# Antibody variants against a DUF4326 domain-containing protein

Target, a DUF4326 domain-containing protein: MSERVQLRRARGWRKPEHTIIVSRPSRWGNPYPVRVYGRNQALRLYAEHLRQHPHVCSAIREELAGRNLACWCRLDEPCHADLLLCVARGIPLDALLDKPGEDEV

Starting antibody Fv, numbered sequentially along each chain: VH: EVQLVQSGAEVKKPGESLKISCKGSGYTFTQYVLGWVRQMPGKGLEWMGIIDPEMGGSRYSPSFQGQVTISADKSITTAYLQWSSLKASDTAMYYCARDDGQDTIVYWGQGTLVTVSS VL: DIVMTQTPLSSPVTLGQPASISCRSSQSLQDSNDINYLSWLQQRPGQPPRLLIYDASIRFSGVPDRFSGSGAGTDFTLKISRVEAEDVGVYYCMQTPGLPVTFGGGTKVEIK

All structures and outcomes here were predicted computationally, and none has been tested by experiment.

## The heavy-chain loops and their light-chain neighbors

Round 1 made the edit heavy-chain M55H in CDR-H2, where methionine had rested against target Y32. The variant was predicted to bind more tightly and became the parent sequence. Histidine kept that contact, packed against target P31 and hydrogen-bonded to its backbone. A polar ring probably suited this spot because it could both pack and donate a hydrogen bond.

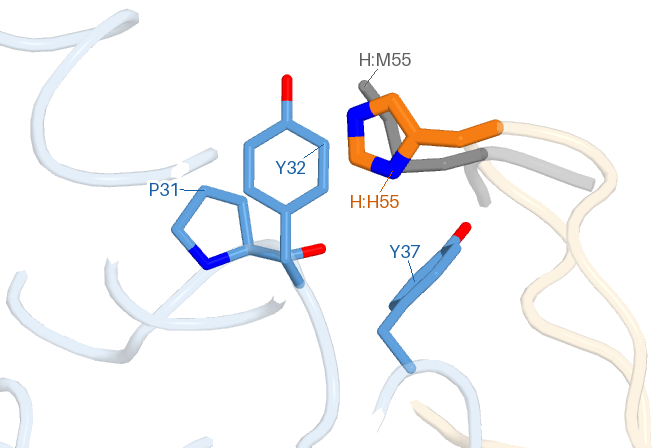
Heavy-chain M55H beside target P31, Y32 and Y37, with the old side chain gray, the new one orange and target residues blue. Throughout, dashed lines are the polar contacts of just the one model drawn; some don't hold up in repeat predictions, and the text doesn't count them.

Round 2 tried heavy-chain G101Y at a CDR-H3 glycine that only grazed target R24. Predicted affinity was about the same, and the parent sequence stayed. Tyrosine hydrogen-bonded to target R24 and packed against R24 and P25. Meanwhile, target R35 traded its salt bridge with heavy-chain D103 for one with heavy-chain D99, so changes along the loop may have offset the added packing.

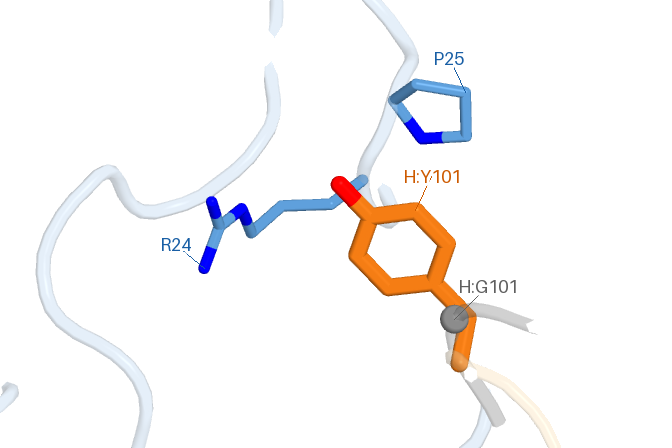
Heavy-chain G101Y with target R24 and P25.

Round 3 combined heavy-chain I50R and D103T. The CDR-H2 isoleucine had packed against target R35 and V36, and the CDR-H3 aspartate had formed a salt bridge with R35. The pair was predicted to bind far worse and was dropped. No reliable pose emerged, but adding a positive charge while removing a negative one plausibly made the site hostile to target R35.

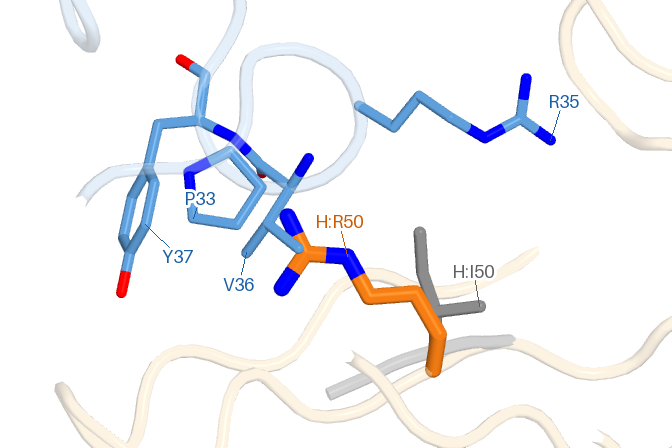
Heavy-chain I50R, overlaid on the parent pose, with target P33, R35, V36 and Y37.

Round 4 paired heavy-chain Y32R in CDR-H1 with light-chain L99P in CDR-L3, replacing residues that lay against target P25 and R35, respectively. It scored below the parent sequence. Arginine only brushed target R24 and P25, proline made no lasting contact, and light-chain T96 lost its backbone hydrogen bond to target R35. Poorer packing at either site could have been responsible.

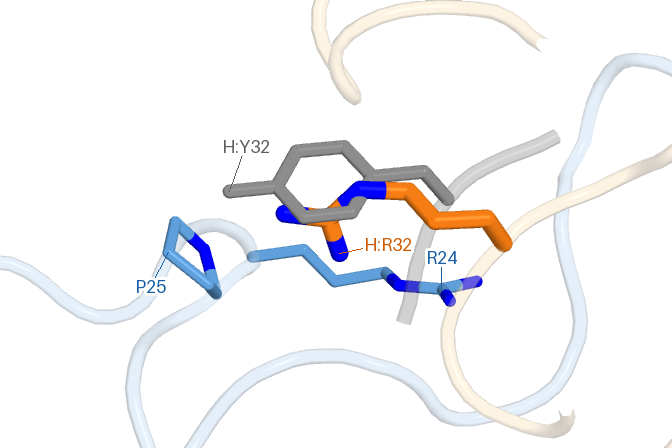
Heavy-chain Y32R near target R24 and P25.

Round 5 introduced heavy-chain Q102R, at a CDR-H3 residue touching target W72, and light-chain D34G, at a CDR-L1 residue with no stable contact. Expected affinity hardly moved, and neither edit was kept. Arginine still packed against target W72, perhaps compensating for its proximity to the like charge of target R9. The glycine remained unengaged.

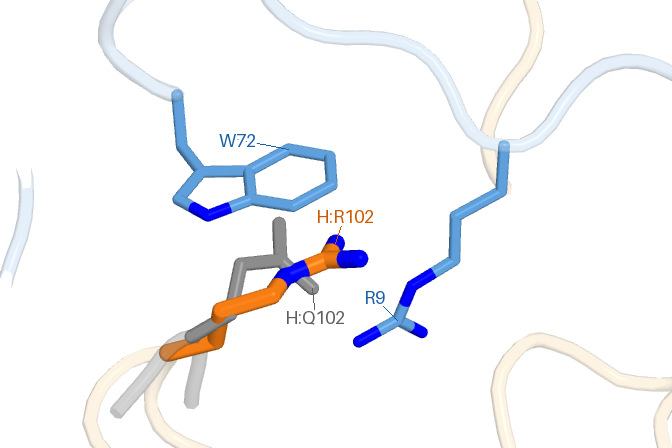
Heavy-chain Q102R with target R9 and W72.

Round 6 tested heavy-chain V33Y in CDR-H1, where valine sat against target P33 and V36. This edit was expected to reduce affinity sharply. Tyrosine gave up those contacts to pack against and hydrogen-bond with target R35. The ring was probably too large for the nonpolar patch that valine had fitted.

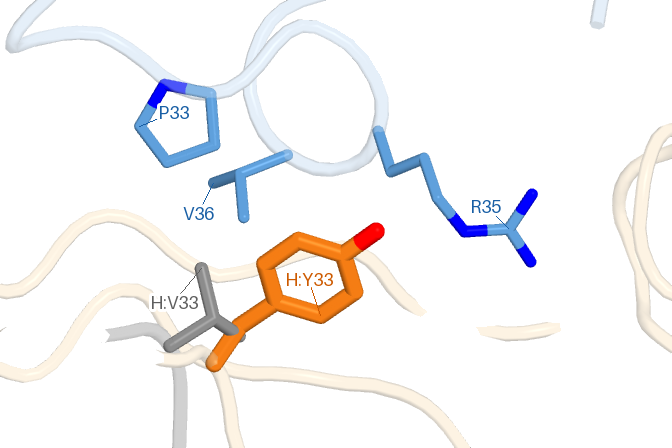
Heavy-chain V33Y with target P33, R35 and V36.

## CDR-H3, CDR-L3 and the surrounding loops

Round 7 joined heavy-chain G101Y to light-chain P97Y in CDR-L3. The old residues had only skimmed target R24 and R35, respectively. The combination was predicted to bind better and became the parent sequence. Heavy-chain Y101 lay against target R24, P25 and W72, while light-chain Y97 packed against target R74 and formed a backbone hydrogen bond to it. Heavy-chain D99 and D103 gained salt bridges to target R35 and R74, respectively, though light-chain D55 lost its bridge to target R9. Since G101Y alone had been neutral, P97Y appeared to make the difference, possibly in cooperation with it.

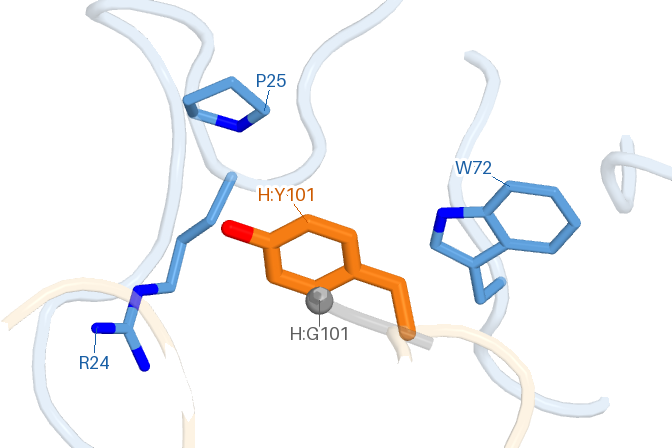
Heavy-chain G101Y with target R24, P25 and W72.

Round 8 made heavy-chain H55M and light-chain V101E. Histidine had engaged target P31 and Y32, while the CDR-L3 valine scarcely reached target R35. The variant was predicted to bind more weakly. Glutamate formed a salt bridge with target R35, but methionine touched only target Y32, and heavy-chain D103 lost its bridge to target R74. A cost from losing the P31 contacts would fit round 1, although the edits were not separated.

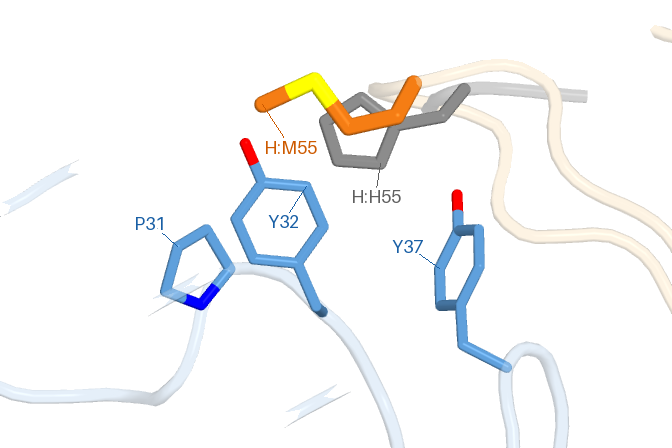
Heavy-chain H55M beside target P31, Y32 and Y37.

In round 9, heavy-chain Y101K replaced the ring against target R24, P25 and W72, and light-chain Y37M replaced a CDR-L1 ring that hydrogen-bonded to target Q6 and leaned on R74. Together they scored below the parent sequence. Lysine barely reached target R24, methionine held no steady contact, and heavy-chain D100 and D103 lost salt bridges to target R9 and R74. Flexible side chains seemed a poor substitute for one or both rings.

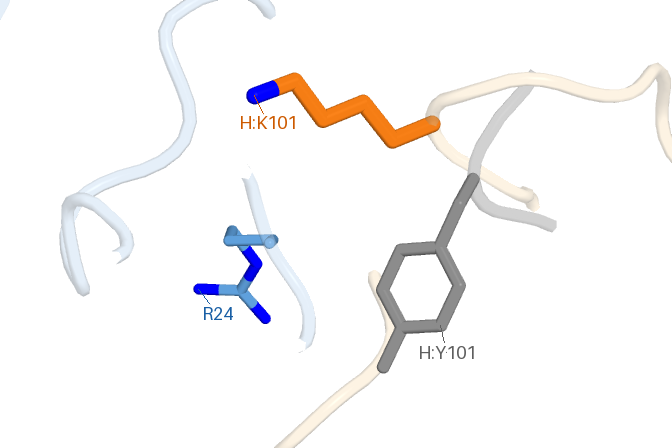
Heavy-chain Y101K near target R24, with the parent binder overlaid on the new pose.

## CDR-L1 and CDR-L2

Round 10 tried light-chain D31Y, where aspartate had hydrogen-bonded to target Q6 and touched R74. It scored about level with the parent sequence and was not kept. Tyrosine packed against target C73, R74 and E77, hydrogen-bonding to E77 and the R74 backbone. Losses elsewhere, including the salt bridge from heavy-chain D100 to target R9, may have canceled these gains.

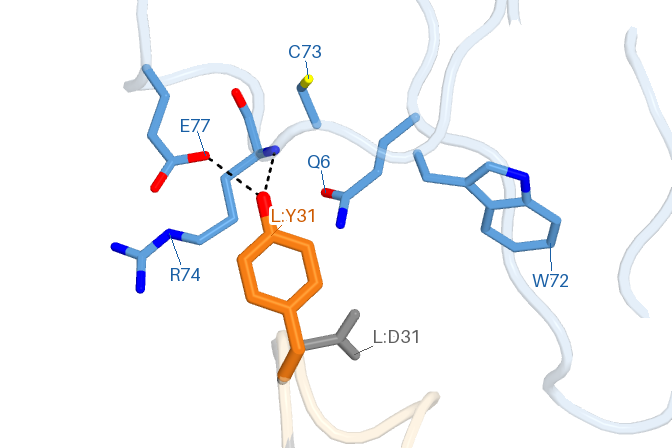
Light-chain D31Y with target Q6, W72, C73, R74 and E77, the parent binder overlaid on the new pose.

Round 11 changed CDR-L2 with light-chain D55Y and I58L. In the parent sequence, aspartate had grazed target R8 and isoleucine had packed against target A10. Much weaker binding was predicted. Tyrosine packed against and hydrogen-bonded to target R9, leucine made no stable contact, and the pose shifted. Heavy-chain D100 lost its salt bridge to target R9 and heavy-chain Y101 left target W72, suggesting that the disturbance spread across the interface.

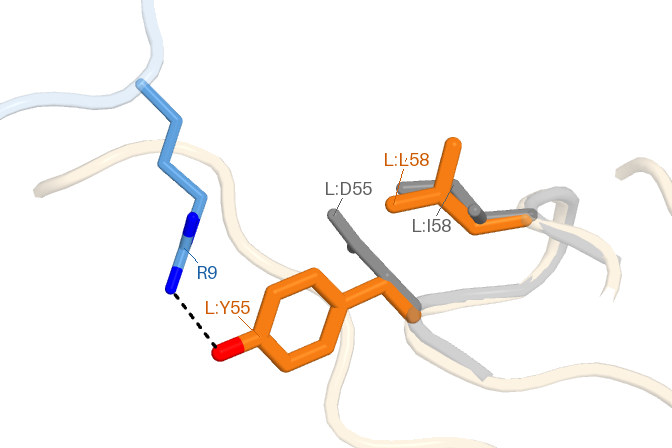
Light-chain D55Y and I58L near target R9, with the parent binder overlaid on the new pose.

## CDR-H2, CDR-H3 and the light-chain edge

Round 12 combined heavy-chain R59W and Y101Q. Arginine had hydrogen-bonded to the target R35 backbone and touched V36, while tyrosine had covered target R24, P25 and W72. The variant scored far below the parent sequence. Tryptophan retained only target V36 and glutamine only target R24, and heavy-chain D103 lost its bridge to target R74. The missing hydrogen bond and reduced ring packing were both plausible causes.

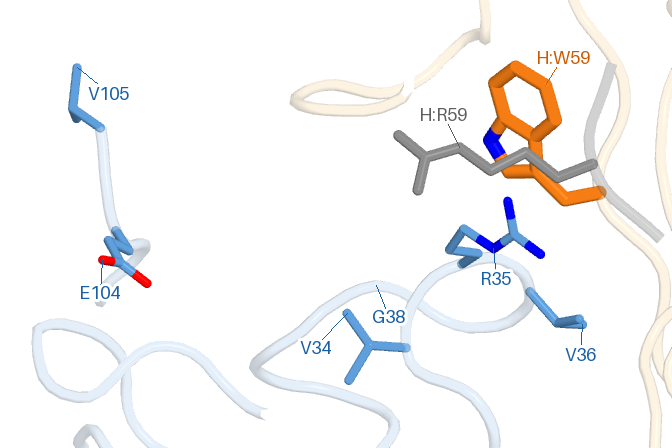
Heavy-chain R59W with target V34, R35, V36, G38, E104 and V105.

Round 13 made heavy-chain D52V and light-chain R59Q. Aspartate had nestled among target P33, V36 and Y37, hydrogen-bonding to Y37, whereas the CDR-L2 arginine had no persistent contact. The edits were expected to reduce affinity greatly. The complex could not be modeled with confidence, so the new contacts were unknown. Losing the aspartate's hydrogen bond seemed the likelier cause, though it was not isolated.

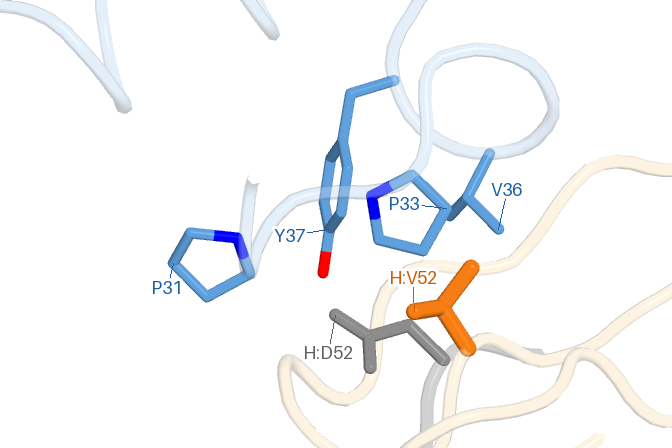
Heavy-chain D52V, overlaid on the parent pose, with target P31, P33, V36 and Y37.

Round 14 edited CDR-H3 with heavy-chain D99E and Q102A. Aspartate had formed a salt bridge with target R35, and glutamine had touched target W72 and hydrogen-bonded to R9. The pair was expected to enhance affinity and became the parent sequence. Glutamate kept the bridge and added packing against target R35, while alanine still touched target W72. Target R9 now formed a salt bridge with light-chain D55 and packed against light-chain I58. The longer acid may have reached R35 better, or the smaller alanine may have freed R9 to meet the light chain.

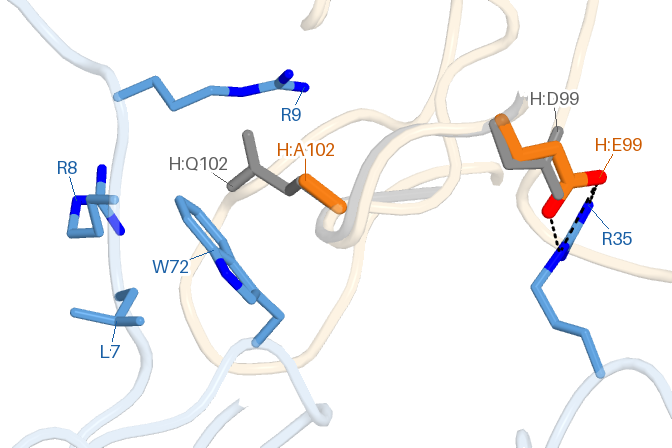
Heavy-chain D99E and Q102A with target L7, R8, R9, R35 and W72.

Round 15 tested light-chain N33Y in CDR-L1, where asparagine had hydrogen-bonded to target Q6 and made a backbone hydrogen bond to R8. The variant was predicted to bind far worse. Tyrosine lost these bonds and rested against target L75 instead, suggesting that nonpolar packing could not replace the small amide's polar fit.

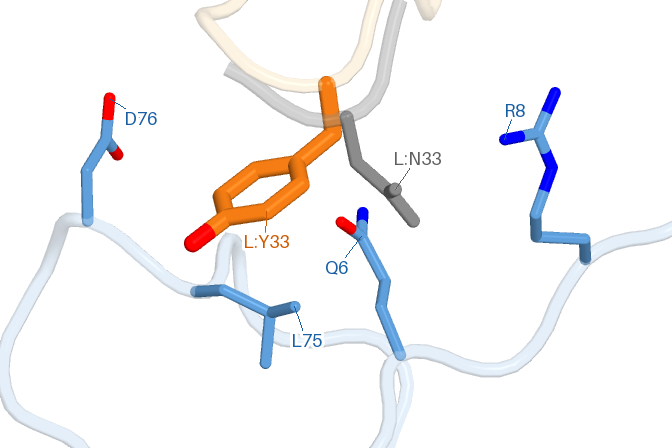
Light-chain N33Y with target Q6, R8, L75 and D76.

## The whole interface

The best design came from round 14 and scored far above the start. It carried heavy-chain M55H, D99E, G101Y and Q102A, plus light-chain P97Y.

Final sequence: VH: EVQLVQSGAEVKKPGESLKISCKGSGYTFTQYVLGWVRQMPGKGLEWMGIIDPEHGGSRYSPSFQGQVTISADKSITTAYLQWSSLKASDTAMYYCAREDYADTIVYWGQGTLVTVSS VL: DIVMTQTPLSSPVTLGQPASISCRSSQSLQDSNDINYLSWLQQRPGQPPRLLIYDASIRFSGVPDRFSGSGAGTDFTLKISRVEAEDVGVYYCMQTYGLPVTFGGGTKVEIK

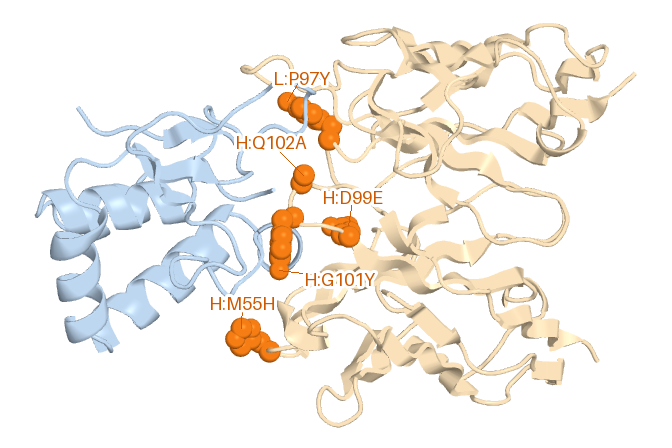
The final complex, with the target pale blue, the binder pale orange and side chains that differ from the start as orange spheres.

The predictions favored acidic partners for the target's arginines: heavy-chain E99 and D103 for R35, heavy-chain D103 for R74, and heavy-chain D100 and light-chain D55 for R9. Tyrosines supplied packing, with light-chain Y37 and Y97 against target R74 and heavy-chain Y101 across target R24, P25 and W72. Alanine sufficed at heavy-chain 102 alongside E99. Much of this evidence came from paired edits.

Along target P31 to Y37, the predictions favored compact nonpolar residues at heavy-chain 33 and 50, surrounded by the polar heavy-chain D52, H55 and R59. Near target Q6 and R8, they favored the small amide of light-chain N33.

They argued against bulky rings at position 33 of either chain and, less directly, against rings at light-chain 55 or heavy-chain 59 and extra positive charge near target R35. New contacts alone did not ensure tighter predicted binding, particularly when existing ones were lost in exchange.